# Mutations in a nanobody designed against a halobacterial DUF3006 protein

The target was a DUF3006 domain-containing protein from Halobacteria.

Target sequence: MSDGTYTATVDRIEEGIAVCLLESEGEVIDERRLDAGELPDDCGEGTVLEIELRNDEVVALTPDRGESERRRERAQSRFDRLSRRPDEER

Starting nanobody, numbered sequentially along the chain: QVQLVEYGGGSVQAGGYLRLSCVASGSIFRIYGFGWYRQAPGKERELVASISRFGTTGYADSVKGRFTISRDNAKNTVYLQMNSLKPEDTAVYYCAALLGPDGDEVYWGQGTQVTVSS

Computed backbone of the complex, before any changes:
Amino acid sequence: MSDGTYTATVDRIEEGIAVCLLESEGEVIDERRLDAGELPDDCGEGTVLEIELRNDEVVALTPDRGESERRRERAQSRFDRLSRRPDEER
Amino acid sequence: QVQLVEYGGGSVQAGGYLRLSCVASGSIFRIYGFGWYRQAPGKERELVASISRFGTTGYADSVKGRFTISRDNAKNTVYLQMNSLKPEDTAVYYCAALLGPDGDEVYWGQGTQVTVSS
């Protein structure tokens, strides 16, 4: 991967390993596997990070708490829409 | 195509508890968000509790503090722990699975009856 900063999502944490999916233009383009202890505080599964790569290695992790919250709100809104009354849809 | 089967429904007296299970098969469980919905006779279907693929939960005001949704990705199962049950909780409870970035695919179970008597 080219050096740079990437948006990533913590996809899952299994047996102390965090799998982070790197995103570009709304698509997953790569992944990195990190020791879960290297994640910033309060960055569990589903949170959004900015990951800095240098020489194909992760050199910095920065939480994007705003985007994490926005993604959580969108997911909740979707569940709410399935509580439909016949007259709530035209 | 994911298939969902609800378990754990039944009859209980007010103040009691039940634990519902929703077992998923036929697809990769961890990529789905799940919701528990309920519908009483003559009423609209309502969301009771939701859990995202990443474990973020939500609850209807009427059940907050009494119901807990959880998921076990290793067992392909979603749970609804229902405590301090009230007659108003009587309904058919449905599990729904949601897939896609904006929830383009929705799958429903057949439902399980919960009856709470005074």
């Amino acid at each position: 991967m080219s050096d740079g900063t990437y948006t990533a999502t913590v996809d899952r944490i299994e047996e102390g390993i965090a799998v982070c999916l790197l995103e570009s233009e709304g698509e997953v383009i790569d992944e990195r596997r990190l020791d879960a202890g290297e994640l910033p505080d309060d960055c569990g599964e589903g949170t959004v990070l900015e990951i800095e790569l240098r020489n194909d290695e992760v050199v910095a992790l920065t939480p994007d708490r705003g985007e994490s919250e926005r993604r959580r709100e969108r997911a909740q809104s979707r569940f709410d829409r399935l509580s439909r009354r016949p007259d709530e849809e035209r | 195509q994911v298939q969902l089967v609800e378990y754990g429904g039944g009859s209980v007296q007010a103040g009691g508890y039940l634990r519902l299970s929703c077992v998923a098969s036929g697809s990769i469980f961890r990529i789905y968000g799940f919701g528990w919905y309920r519908q009483a006779p003559g009423k609209e279907r309502e969301l009771v509790a939701s859990i995202s693929r990443f474990g973020t939960t939500g609850y209807a005001d009427s059940v907050k503090g009494r119901f807990t949704i959880s998921r076990d990705n290793a067992k392909n199962t979603v749970y609804l722990q229902m405590n301090s049950l009230k007659p108003e909780d009587t309904a058919v409870y449905y599990c729904a699975a949601l897939l896609g970035p904006d929830g383009d695919e929705v799958y429903w179970g057949q439902g399980t009856q919960v009856t709470v008597s005074s």

All structures and outcomes below were predicted computationally, and none was measured.

## 1. F54D

The binder mutation F54D, in CDR2, ranked lower than the starting sequence. The phenylalanine had rested against target D11, E45 and G46, and without it no reliable complex was modelled. A carboxylate beside two acidic residues may have been poorly accommodated in this background.

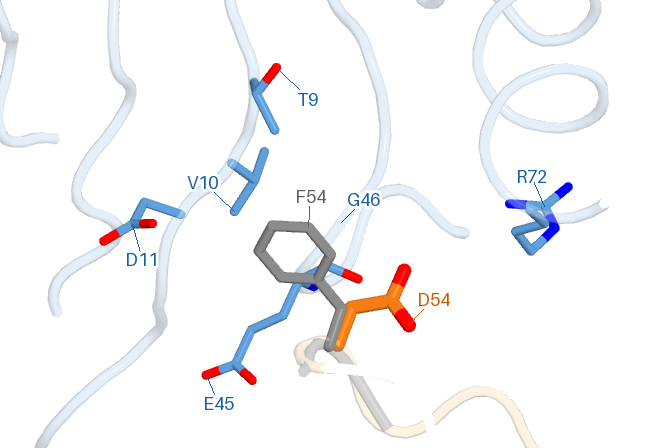
F54D, overlaid on the parent pose, with the old side chain in gray, the new one in orange and target residues including D11, E45 and G46 in blue. Each close-up shows one of several predicted models, with close polar atoms joined by dashes; the text counts only contacts that most of the models share.

## 2. G33A

G33A, in CDR1, was predicted to be damaging. The glycine had only grazed target F79, yet the variant could not be placed with confidence. So marginal a contact did not explain the result, though the position may lack room for a methyl group.

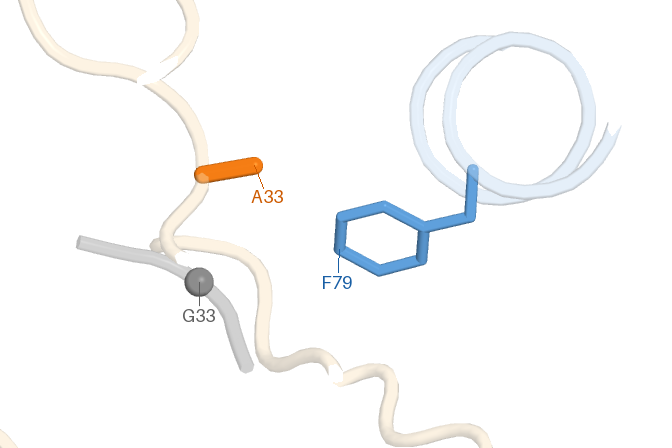
G33A beside target F79.

## 3. R30K, F34L, R53G and L99F

Combining R30K and F34L (CDR1), R53G (CDR2) and L99F (CDR3) lowered the ranking and left no dependable binding mode. Binder R30 and R53 had both formed salt bridges with target D11, whereas F34 and L99 had merely brushed target F79 and R78, respectively. Losing the charge at 53 was a plausible cause, but was not isolated.

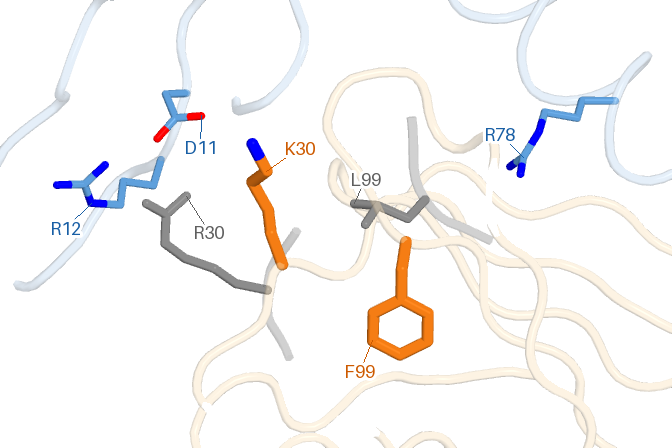
R30K and L99F, overlaid on the parent pose, with target D11, R12 and R78.

## 4. R30M, S52Y, R53K and G58N

A variant carrying R30M in CDR1 and S52Y, R53K and G58N in CDR2 ranked higher and became the parent sequence. Position 30 gave up its salt bridge to target D11, escaped the like charge of target R12 and met target E27 and V28 instead. Binder K53 kept a bridge to D11.

Y52 lay against target R72 and A75, where serine had made no consistent contact, and N58 hydrogen-bonded to target Q76, which glycine had scarcely reached. Reduced repulsion and wider coverage of the target helix may both have helped, but no single mutation could be credited.

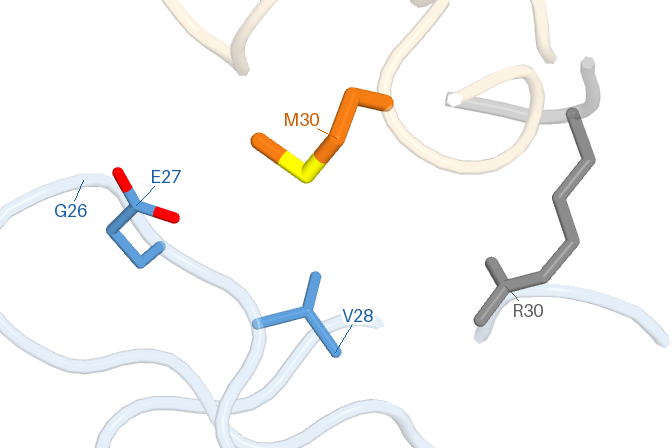
R30M, with the earlier binder overlaid on the new pose, near target G26, E27 and V28.

## 5. D102L

The CDR3 mutation D102L was predicted to be advantageous and was carried forward. The aspartate had paired with target R74 but also sat near the acidic target E67. Leucine instead contacted target G26 and R71, and binder P101 reached target E23, which lost its hydrogen bond to binder Y32. Nonpolar contact and relief from repulsion apparently outweighed the lost salt bridge.

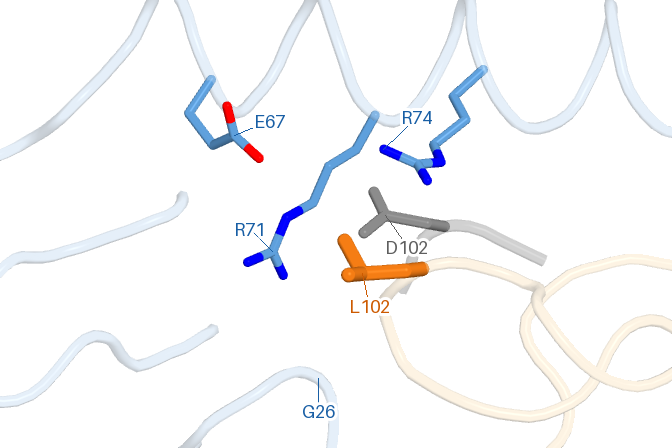
D102L among target G26, E67, R71 and R74.

## 6. S50N

S50N, in CDR2, left the ranking about level and was not adopted. Like serine, asparagine hydrogen-bonded to target Q76 and lay against target F79, suggesting that either small polar residue could serve. New hydrogen bonds from binder Y52 to Q76 brought no net gain.

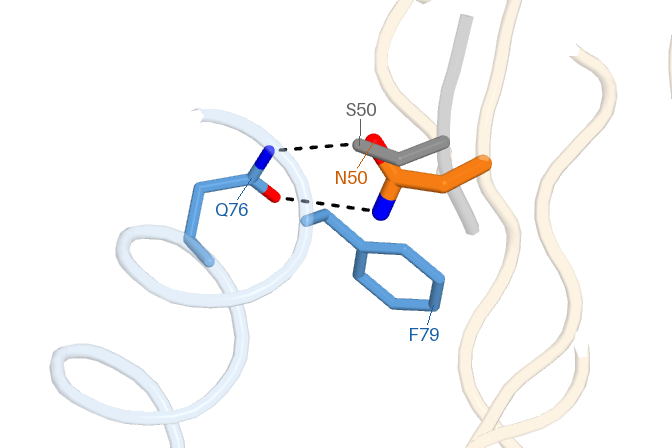
S50N with target Q76 and F79.

## 7. L102Y

With L102Y in CDR3, the design ranked below the parent sequence. Tyrosine kept contact with target R71, reached R74 and hydrogen-bonded to E67, but left target G26, while binder P101 lost target E23. Contact around E23 and G26 may have been worth more than added contact with the helix.

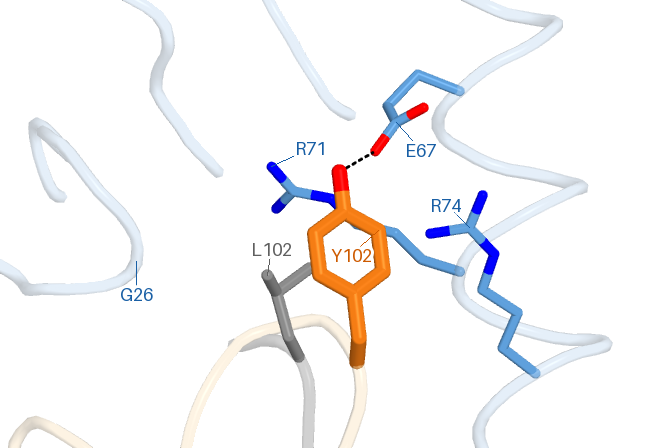
L102Y with target G26, E67, R71 and R74.

## 8. F54L

Prediction marked F54L, in CDR2, as damaging. Phenylalanine had covered target T9, D11, E45 and G46, while leucine met only G46 and T47. The smaller side chain presumably surrendered surface without supplying a polar interaction in return.

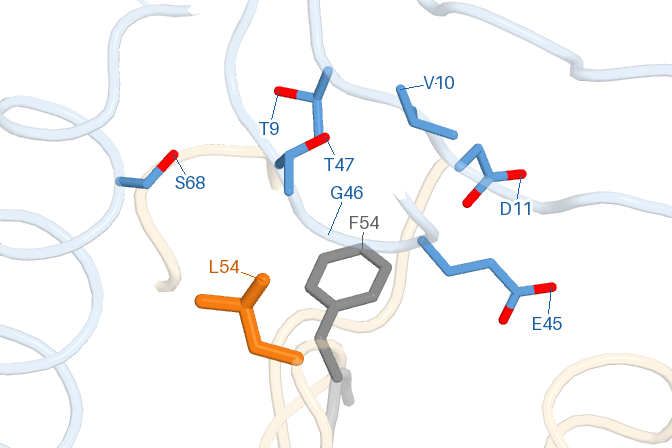
F54L near target T9, D11, E45, G46 and T47.

## 9. P101L

P101L, in CDR3, was predicted to be tolerated, and proline was retained. Leucine preserved the contacts with target E23 and G26 and added E27. Binder L98 lost target A75 and binder L102 lost target R71, so gains and losses may have cancelled.

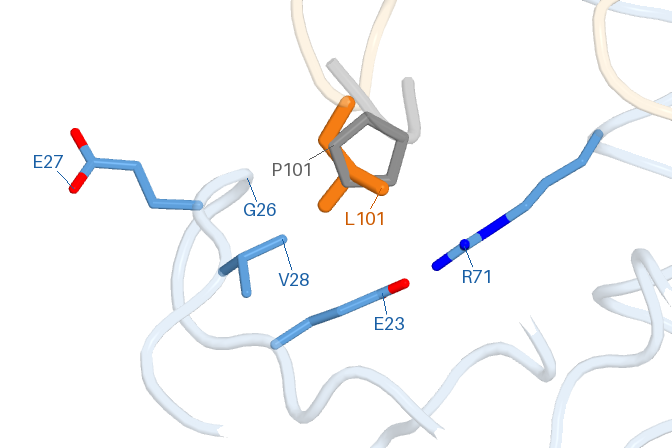
P101L beside target E23, G26 and E27.

## 10. F29S, M30R, K53R and L102D

F29S in CDR1, together with the reversions M30R, K53R and L102D, ranked far lower. S29 hydrogen-bonded to target E27 and the V28 backbone, where phenylalanine had only skimmed R12, and binder R30 also reached E27. However, position 53 lost its salt bridge to target D11, and position 102 traded target G26 and R71 for a bridge to R74. Variant 5 suggested that L102D contributed, although the mutations were not separated here.

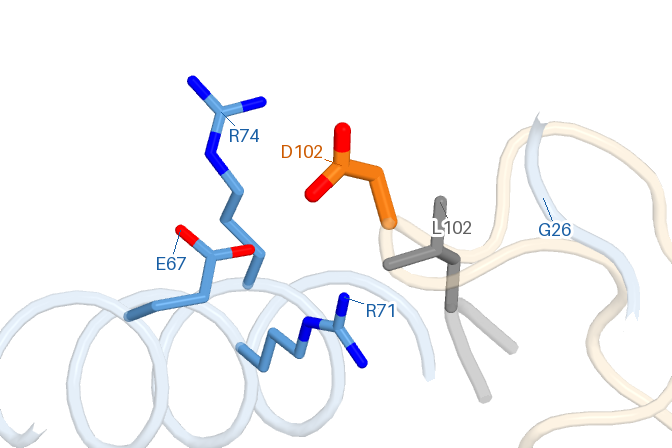
L102D with target G26, E67, R71 and R74.

## 11. F54D

Introduced into the current parent sequence, the CDR2 mutation F54D ranked higher and was kept. Aspartate retained the ring's contact with target G46, gave up T9, D11 and E45, and formed a salt bridge with target R72. Binder M30 settled against target T9 and L21.

The same mutation had been damaging in variant 1. The mutations adopted since then may have positioned CDR2 so that the carboxylate could find a positive partner.

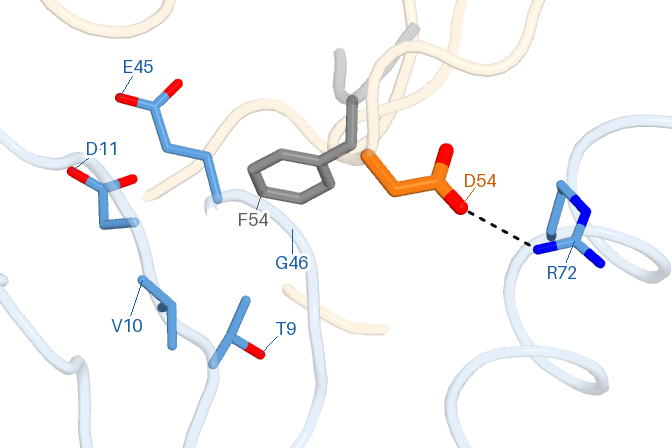
F54D among target T9, D11, E45, G46 and R72.

## 12. L98K

L98K, in CDR3, was predicted to be severely damaging. Leucine had nestled against target A75, R78 and F79, and the lysine variant yielded no credible complex. A positive charge was probably costly on this largely nonpolar patch, particularly beside an arginine.

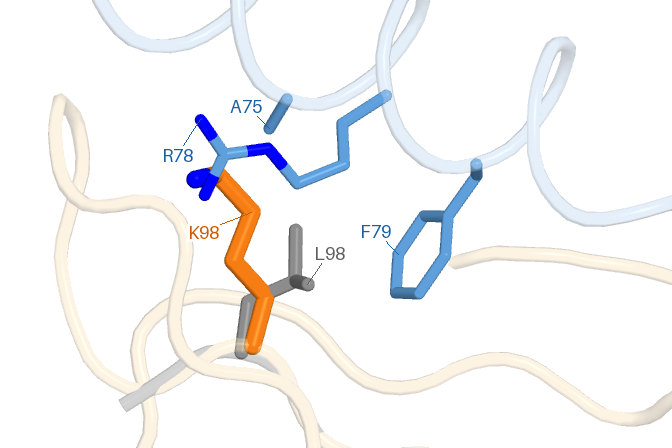
L98K, overlaid on the parent pose, with target A75, R78 and F79.

## 13. G103W

The CDR3 variant G103W ranked lower. Its backbone hydrogen bond to target R78 survived, and the indole added contacts with target R71 and A75. Binder Y32, however, lost its contacts with target R71 and R72, suggesting that the bulky ring crowded the interface.

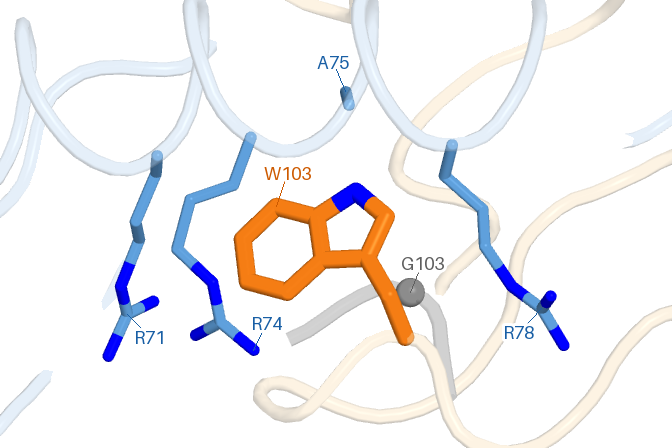
G103W near target R71, R74, A75 and R78.

## 14. N58Y

The ranking was essentially unchanged by N58Y in CDR2, which was not retained. Asparagine made only glancing contact with target Q76 in this parent sequence, and tyrosine found no lasting partner. The position appeared to be peripheral.

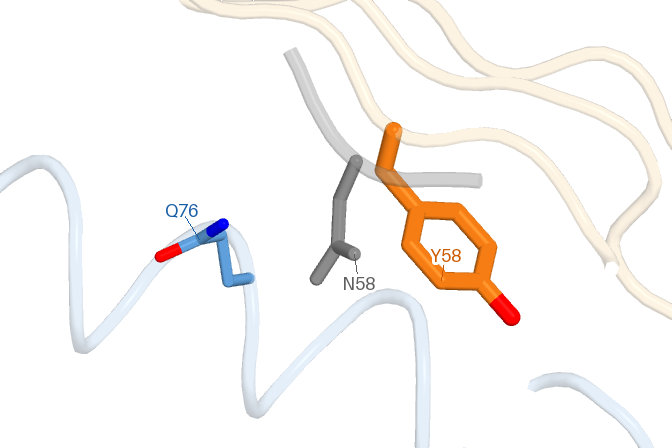
N58Y beside target Q76.

## 15. Y32N

Y32N, in CDR1, was predicted to be advantageous and entered the parent sequence. Tyrosine had lain against target R71, R72 and A75 and hydrogen-bonded to the R72 backbone, whereas asparagine hardly reached A75. These losses did not explain the gain. The smaller residue may have let CDR2 sit better, since binder S50 and N58 gained contacts with target Q76, and binder Y52 shifted from target Q76 and F79 toward R71.

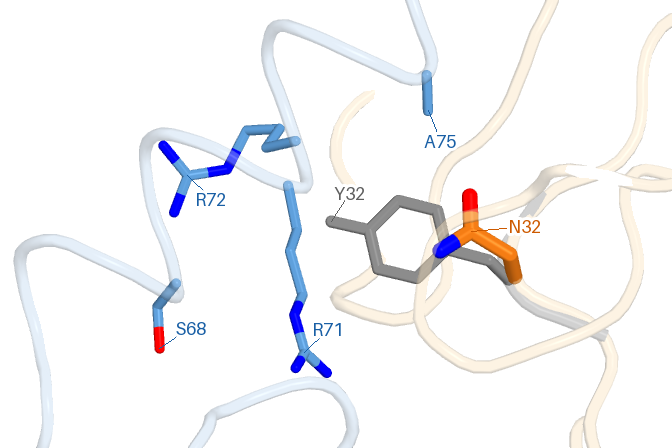
Y32N with target S68, R71, R72 and A75.

## 16. N58T

N58T, in CDR2, was predicted to be tolerated, and asparagine stayed. Threonine still touched target Q76 but lacked the hydrogen bond, which therefore seemed to contribute little.

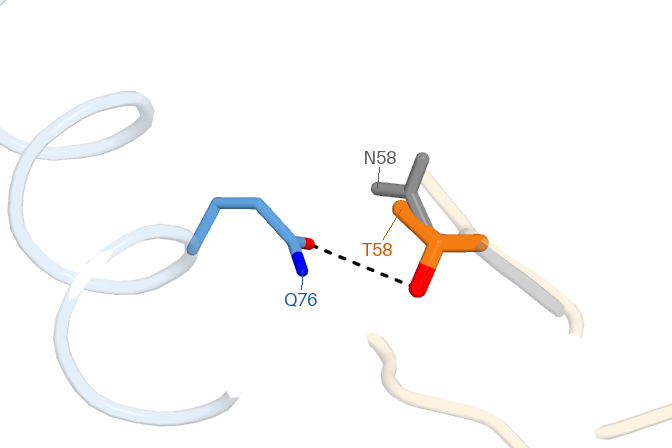
N58T next to target Q76.

## Final design and target preferences

Variant 15 was the best design and ranked far higher than the start. It carried R30M, Y32N, S52Y, R53K, F54D, G58N and D102L.

Final sequence: QVQLVEYGGGSVQAGGYLRLSCVASGSIFMINGFGWYRQAPGKERELVASIYKDGTTNYADSVKGRFTISRDNAKNTVYLQMNSLKPEDTAVYYCAALLGPLGDEVYWGQGTQVTVSS

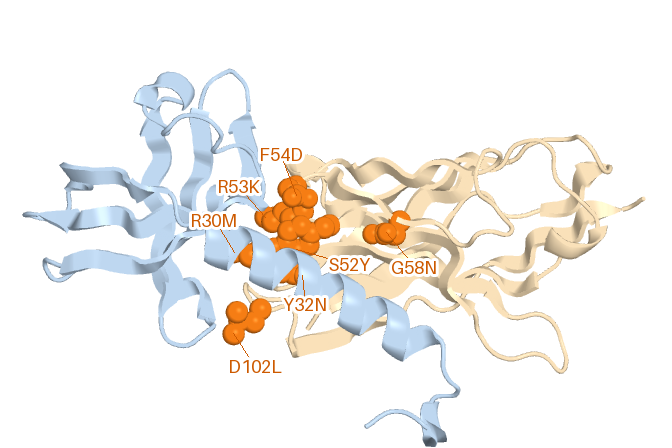
The final complex, with the target in pale blue, the binder in pale orange and side chains that differ from the start as orange spheres.

The predictions favored a binder that covered the target helix from R71 to S83 with nonpolar and aromatic side chains. Binder L98 lay on target A75, R78 and F79, and binder Y52 on target R71, R72 and A75. Framework residues Y37, L47 and W108, with CDR3 V106, surrounded target F79 and L82, although none was varied. Leucine was preferred at binder position 102, between target G26 and R71.

Charges were favored where they had a partner, with binder K53 facing target D11 and, in the later background, binder D54 facing target R72. Small polar residues suited binder positions 32 and 50. Methionine at 30 contacted target T9, L21 and V28 but was never tested alone, while positions 58 and 101 accepted the alternatives tried.

The predictions argued against lysine at binder position 98, aspartate or tyrosine at 102, leucine at 54, and enlarging the glycines at 33 and 103. Added contact did not reliably raise the ranking, and a mutation disfavored in one background could be favored in another.